Engineer: A tryptophan in a loop marks this site on the target, a DUF6922 domain-containing protein from Bacteroidota.

The target sequence is: MDLTLRPNLFWDVDVQTIDLQKHKTSVIERIVTRGRWTEFLEILQFYGKPTVKEVMLNARWLDKRTLAFCSAIFNTPSSEFRCYKLAQLNPEHWDY

The starting antibody Fv is: VH: EVTLKESGPALVKPTQTLTLTCTFSGFSLDNTSLAIGWIRQPPGKALEWLANINYEDWEDYNPSLKNRLTISKDTSKNQVVLTMTNMDPVDTATYYCARLHEGSVDVWGQGTMVTVSS VL: DIQMTQSPSSLSASVGDRVTITCLASEDLDGQLAWYQQKPGKAPKLLIYAASNLQSGVPSRFSGSGSGTDYTLTISSLQPEDFATYYCQQNQKGRLTFGGGTKVEIK

In silico complex, binder last:
């Protein structure tokens, strides 16, 4: 099974160089943060929901909208997310 | 405030290796929407992208220059380093550190002029 | 790679004129195009991102339009501070390329 990667989601790399297993963390984070709903469903099917959840729990930075989405979809309090914990230690975390 | 500052030599002899450092502050490169890159501009000429590096140390290079370029980062120092080998007088340019936000450069460094001559 | 053709290469205009600059891409950009202003001796400044979105702090006389391969920057009423060189830039396919620039000069 292949996963189609839109080049404009991966604007900072050549998509032809992406290895879906080696780079799964980056692929998951980018699609959850910037992808369409249909692309999110594709990575759930391709990687499995537990893997996607684990990646998002350990992400160092998520915008507030993405954090809220992940909290809801994985039924997990925002305070359990690494990005939330890091934001509490650095007040400028969300200043963008 | 967001800042980018380039540092490195102003004069390089032909065949030497150029090393440029960009020191950044006011944002986190953990942000998946951001990358740091290098863009150069020869005097009186157009802008040319060289390389960028993102939060996962993914590197991408201008294909015409790929064999001469290396980009790396040290997040403990808030620095991104560009190395360009085998410098030639045609490489004389202003070199800019650039912050990319989803493919557009929203913050530019002031630039550093690098002259390549004997 | 994607070639960017920017026209005109230079133009002369008076304060108050409507100025239009065109950027043509060799491939469909899907709206992934930015415009920059550069004054002599200075770093470029982002004006427009994603074809039509005005960057914060940029005057509303600047606008971007277009789709596919054809994109346009418009300055509705040229001001003295707008004399500069303008560049388009694409990032489709994960690589950045710039147009050749358009120098806007006072008539």

Analyst: None of these antibodies has been made or tested, so all structures and binding effects are predictions. Numbering runs sequentially along each chain. That tryptophan is target Trp11, initially contacted by heavy-chain Ala35 and Leu100.

Engineer: Does the binder attach better after light-chain Asp30Ser+Asn91Ile+Gly94Ile?

Analyst: No, it is predicted to attach less well. Light-chain Asp30 originally hydrogen-bonds to target Asn8, while positions 91 and 94 in CDR-L3 graze target Trp11. The isoleucines may crowd that loop, but the mutant has no reliable structure to confirm this.

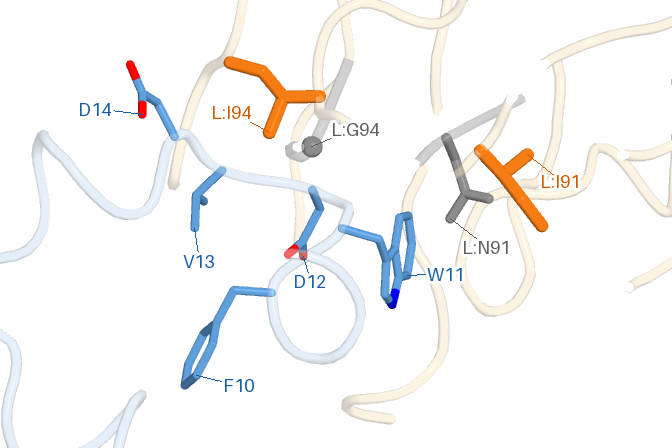
Light-chain Gly94Ile+Asn91Ile by target Phe10 through Asp14, with old side chains gray, new ones orange and target residues blue. The close-ups each come from a single predicted structure, whose polar contacts are dashed; the discussion ignores those that don't recur across predictions.

Engineer: Is heavy-chain Thr32Gln+Tyr55Asp predicted to be the better binder?

Analyst: No, it is predicted comparable, so the starting design stays. Heavy-chain position 55 loses its hydrogen bond to target Glu29, while position 32 trades a backbone hydrogen bond with target Arg30 for a bond to Glu29, possibly compensating.

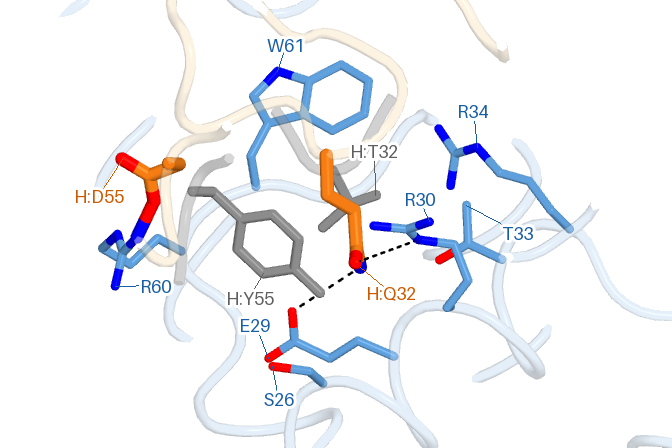
Heavy-chain Thr32Gln+Tyr55Asp near target Glu29 and Arg30.

Engineer: How does heavy-chain Asp30Tyr+Asn31Phe+Leu34Val affect the favourability of binding?

Analyst: Predicted favourability goes down. The original CDR-H1 residues contact target Arg60, Trp61 and Tyr96, respectively. The mutant's placement is uncertain, but tyrosine cannot keep the aspartate's salt bridge to Arg60, a plausible cost.

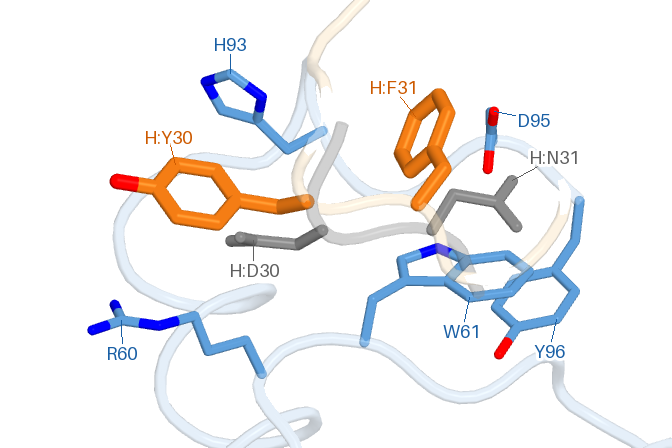
Heavy-chain Asp30Tyr+Asn31Phe near target Arg60, Trp61 and Tyr96.

Engineer: Is binding worse or better with heavy-chain Tyr55Asp + light-chain Gly94Asp?

Analyst: Far worse, by prediction, with no dependable pose. The tyrosine's bond to target Glu29 is removed, and a carboxylate replaces a glycine beside target Asp12. Charge repulsion or crowding could contribute.

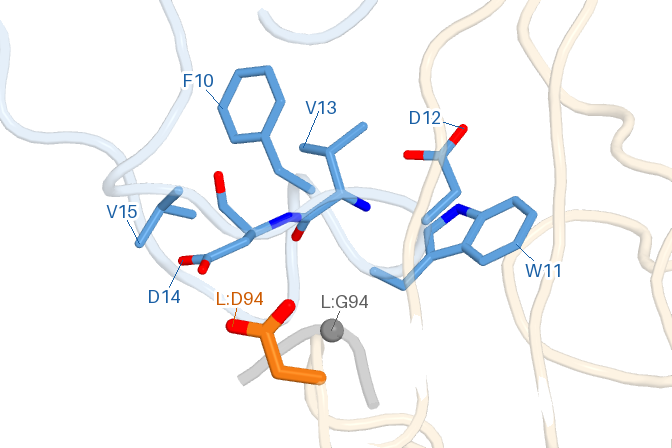
Light-chain Gly94Asp beside target Phe10 through Val15.

Engineer: Does heavy-chain Ser33Thr+Glu56Arg gain or lose affinity?

Analyst: It gains predicted affinity and becomes the running best. In CDR-H2, Glu56 faces a like charge on target Glu29, whereas arginine forms a salt bridge with it. Heavy-chain position 33 loses its hydrogen bond to target Arg34. Turning repulsion into attraction is a likely benefit, though neither substitution is isolated.

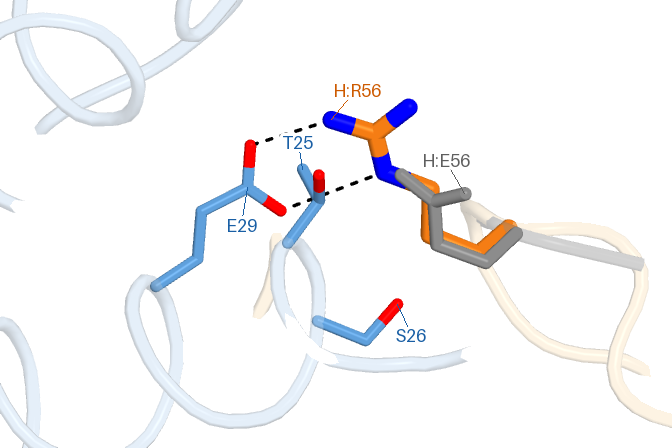
Heavy-chain Glu56Arg beside target Thr25, Ser26 and Glu29.

Engineer: If the running best acquires heavy-chain Thr32Pro+Asn52Ser+Asn54Asp, which way does binding move?

Analyst: Sharply downward, the prediction says, and the new contacts are unresolved. Proline may disturb heavy-chain Thr32's backbone hydrogen bond to target Arg30. Heavy-chain Asn54 hydrogen-bonds to target Asp12, which an aspartate would probably repel.

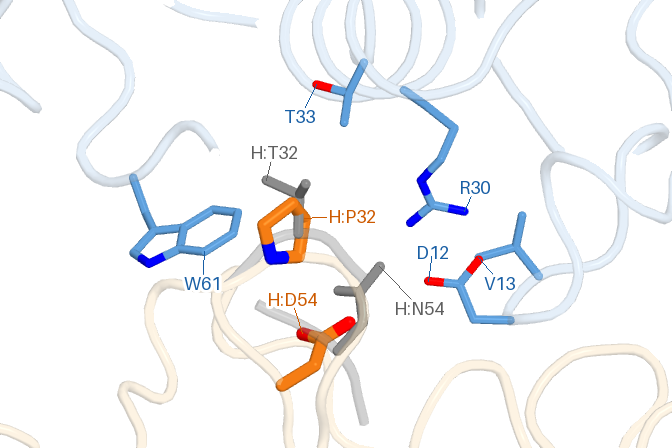
Heavy-chain Thr32Pro+Asn54Asp near target Asp12 and Arg30.

Engineer: Does the binder attach better after heavy-chain Asp30Leu+Leu34Thr+Glu102Ser?

Analyst: No, modelled attachment is much weaker. The salt bridges from heavy-chain Asp30 to target Arg60 and from CDR-H3 Glu102 to target Arg34 disappear. The serine hydrogen-bonds to Arg34 and the threonine to target Tyr96, but these neutral contacts apparently cannot replace the charge pairs.

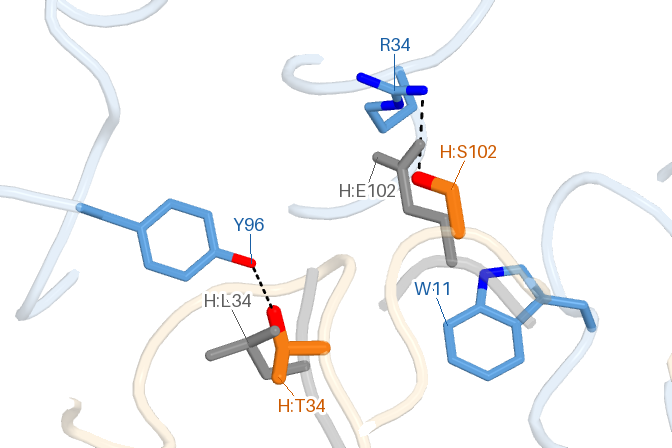
Heavy-chain Glu102Ser+Leu34Thr near target Trp11, Arg34 and Tyr96.

Engineer: Is heavy-chain Asp30Arg+Arg56His+Glu102Thr predicted to be the better binder?

Analyst: No, it is predicted far worse. It replaces the salt-bridge partners of target Arg60, Glu29 and Arg34. No trustworthy pose emerges, but the new arginine could also repel Arg60.

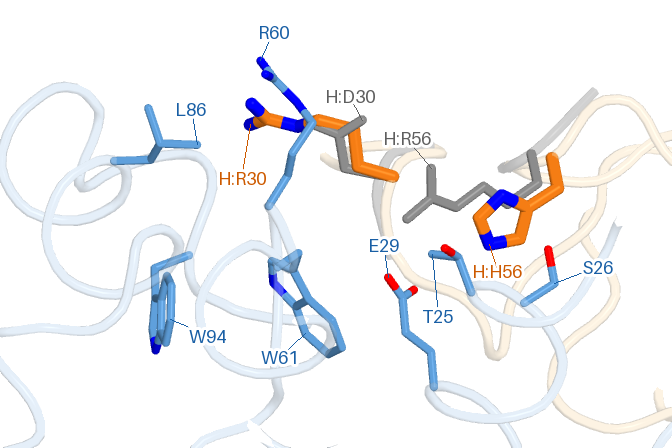
Heavy-chain Arg56His+Asp30Arg near target Glu29 and Arg60.

Engineer: What does heavy-chain Arg56Ser+Glu102Arg do to the favourability of binding?

Analyst: Computed favourability falls steeply. Serine cannot form the salt bridge to target Glu29, and arginine brings positive charge where target Arg34 has an acidic partner. Repulsion is only an inference, since the mutant's geometry is uncertain.

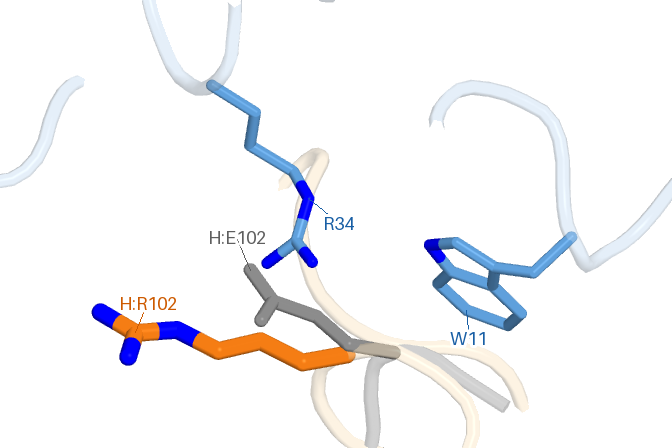
Heavy-chain Glu102Arg beside target Trp11 and Arg34.

Engineer: Is binding worse or better with heavy-chain Thr32Glu+Gly103Thr + light-chain Arg95Tyr?

Analyst: Predicted binding is much worse, although the glutamate forms salt bridges to target Arg30 and Arg34 and the threonine meets target Trp11. Heavy-chain Ala35 and Leu100 lose their packing against Trp11, and light-chain position 95 loses its faint contact with target Asp14. These changes do not readily explain so large a drop.

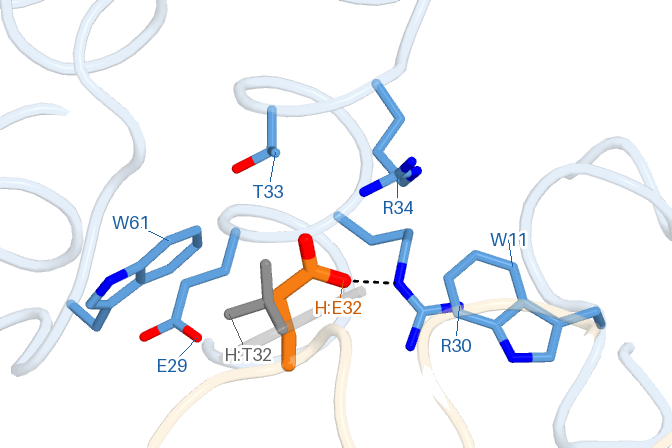
Heavy-chain Thr32Glu near target Arg30, Thr33 and Arg34.

Engineer: Does heavy-chain Asp30Glu+Leu100Thr + light-chain Asp30His gain or lose affinity?

Analyst: Neither; predicted affinity is about the same, and the running best stands. The glutamate keeps the salt bridge to target Arg60, and light-chain His30 makes a backbone hydrogen bond with target Asn8. Heavy-chain position 100 lets go of target Trp11, which seems tolerable in this combination.

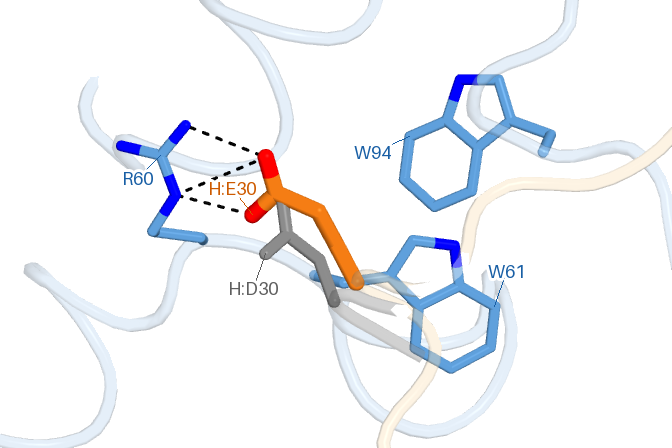
Heavy-chain Asp30Glu beside target Arg60 and Trp61.

Engineer: Which way would binding move with heavy-chain Gly103Ile + light-chain Gln32Ala?

Analyst: The expected direction is downward. Like the glycine, the isoleucine only grazes target Trp11, while alanine gives up the glutamine's packing against target Asn8. The added bulk seemingly offers little to offset that loss.

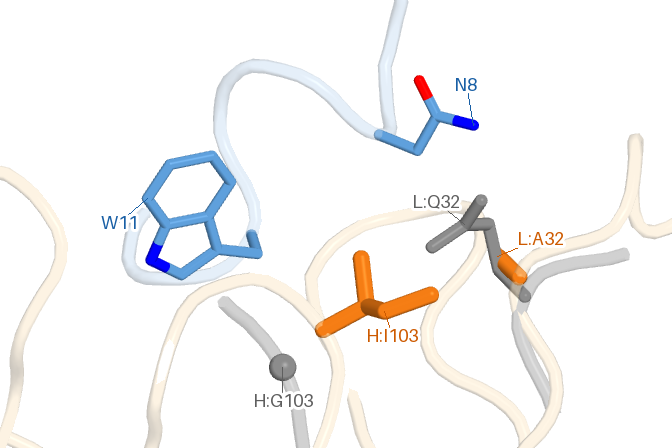
Heavy-chain Gly103Ile + light-chain Gln32Ala near target Asn8 and Trp11.

Engineer: Does the binder attach better after heavy-chain Thr33Tyr+Gly103His + light-chain Lys93Asn?

Analyst: Yes, it is predicted to attach far better and becomes the running best. Positions that only brush the target now engage it. The tyrosine lies against target Trp11, Thr33, Arg34 and Trp61 and hydrogen-bonds to Asp63. The histidine meets target Trp11 and bonds to the backbone of Asn8. Light-chain Asn93 hydrogen-bonds to the target backbone at Pro7, Phe10 and Val15. Rings bearing polar groups plausibly suit this mixed aromatic and polar surface, but the credit belongs to the whole set.

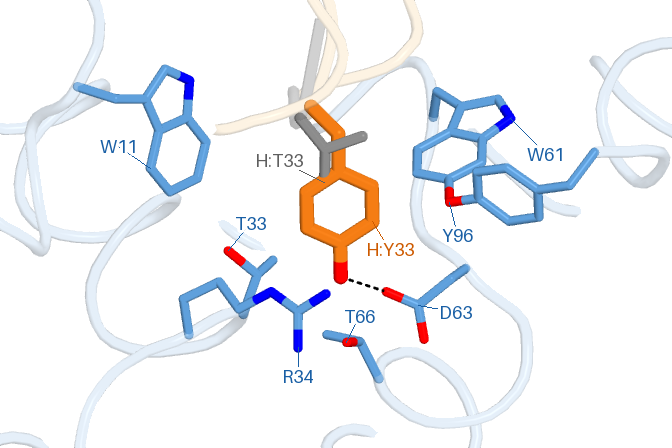
Heavy-chain Thr33Tyr among target Trp11, Arg34, Trp61 and Asp63.

Engineer: Is heavy-chain Tyr33Ser+Arg56Glu + light-chain Asn93Lys predicted to be the better binder?

Analyst: No, it is predicted much worse. These reversions reduce the tyrosine's broad contact to a hydrogen bond with target Arg34, restore the like charge beside target Glu29, and remove the asparagine's backbone bonds. Heavy-chain His103 remains, so it apparently cannot sustain the gains alone.

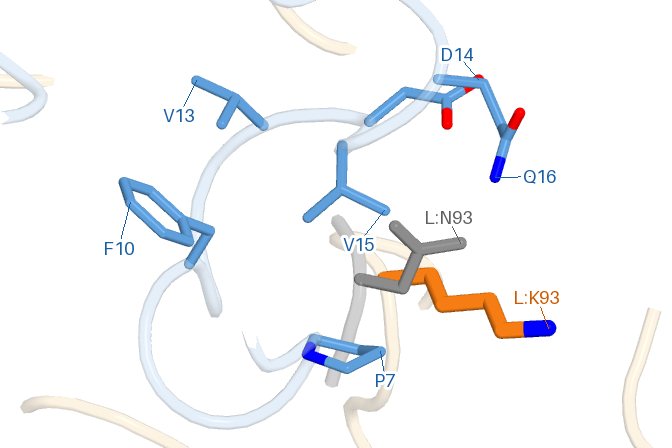
Light-chain Asn93Lys near target Pro7, Phe10 and Val15.

Engineer: How does heavy-chain Thr32Leu+Trp58Phe+Asp60Gln affect the favourability of binding?

Analyst: Predicted favourability goes up, making this the running best. Heavy-chain position 32 shifts from target Trp61 to target Thr33. The smaller phenylalanine keeps contact with target Val13, His23 and Ser26 but loses Ile18. Heavy-chain position 60 moves from target Asp12 to Val13, and shedding its charge may ease repulsion. The mutant comes out ahead even though light-chain Asn93 loses contact with target Pro7.

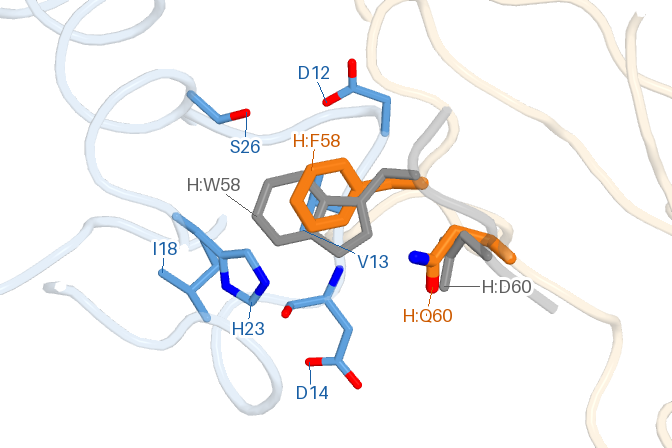
Heavy-chain Trp58Phe+Asp60Gln near target Asp12, Val13, His23 and Ser26.

Engineer: Is binding worse or better with heavy-chain Arg56Tyr+Arg99Tyr+Glu102Gly?

Analyst: Far worse, as modelled. Heavy-chain Tyr56 hydrogen-bonds to target Glu29 in place of a salt bridge, and position 99 loses its slight contact with target Tyr96. Glycine gives up the salt bridge to target Arg34 and the packing against Trp11. Lost charge pairing is again a likely cause.

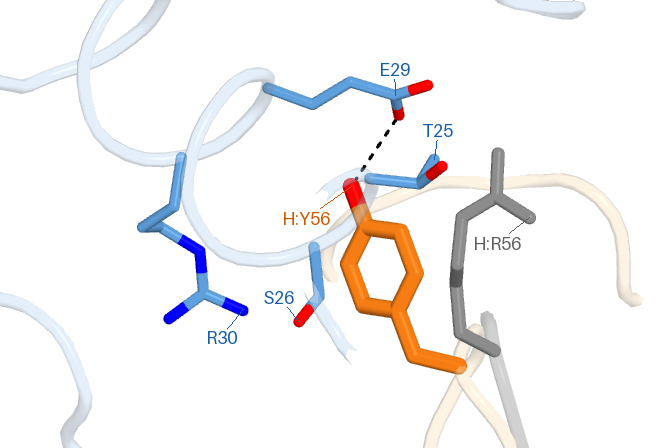
Heavy-chain Arg56Tyr beside target Thr25, Ser26 and Glu29.

Engineer: Which design is best overall?

Analyst: The one carrying heavy-chain Thr32Leu+Ser33Tyr+Glu56Arg+Trp58Phe+Asp60Gln+Gly103His + light-chain Lys93Asn. It is predicted to bind far better than the start, with a confidently modelled interface.

Its sequence is: VH: EVTLKESGPALVKPTQTLTLTCTFSGFSLDNLYLAIGWIRQPPGKALEWLANINYRDFEQYNPSLKNRLTISKDTSKNQVVLTMTNMDPVDTATYYCARLHEHSVDVWGQGTMVTVSS VL: DIQMTQSPSSLSASVGDRVTITCLASEDLDGQLAWYQQKPGKAPKLLIYAASNLQSGVPSRFSGSGSGTDYTLTISSLQPEDFATYYCQQNQNGRLTFGGGTKVEIK

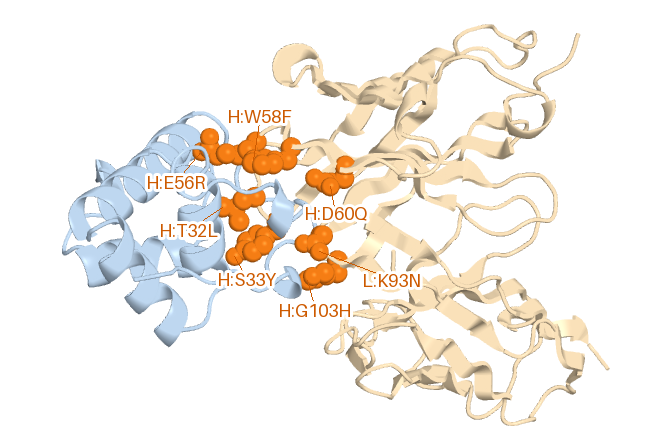
The final complex, with the target pale blue, the binder pale orange and side chains that differ from the start as orange spheres.

Engineer: What does this target want from a binder?

Analyst: The predictions favor complementary charges: an acid at heavy-chain 30 for target Arg60, arginine at heavy-chain 56 for target Glu29, and glutamate at heavy-chain 102 for target Arg34. Around target Trp11 they favor rings that can also hydrogen-bond, heavy-chain Tyr33 and His103, with light-chain Asn93 and Gly94 pairing with the target loop's backbone. Near target Asp12 and Val13 they favor neutral amides at heavy-chain 54 and 60 and an aromatic at 58.

They disfavor removing or reversing those salt bridges, adding acids beside target Asp12, and replacing light-chain Gly94 with isoleucine or aspartate. Every mutant combines substitutions, so each of these preferences is an inference.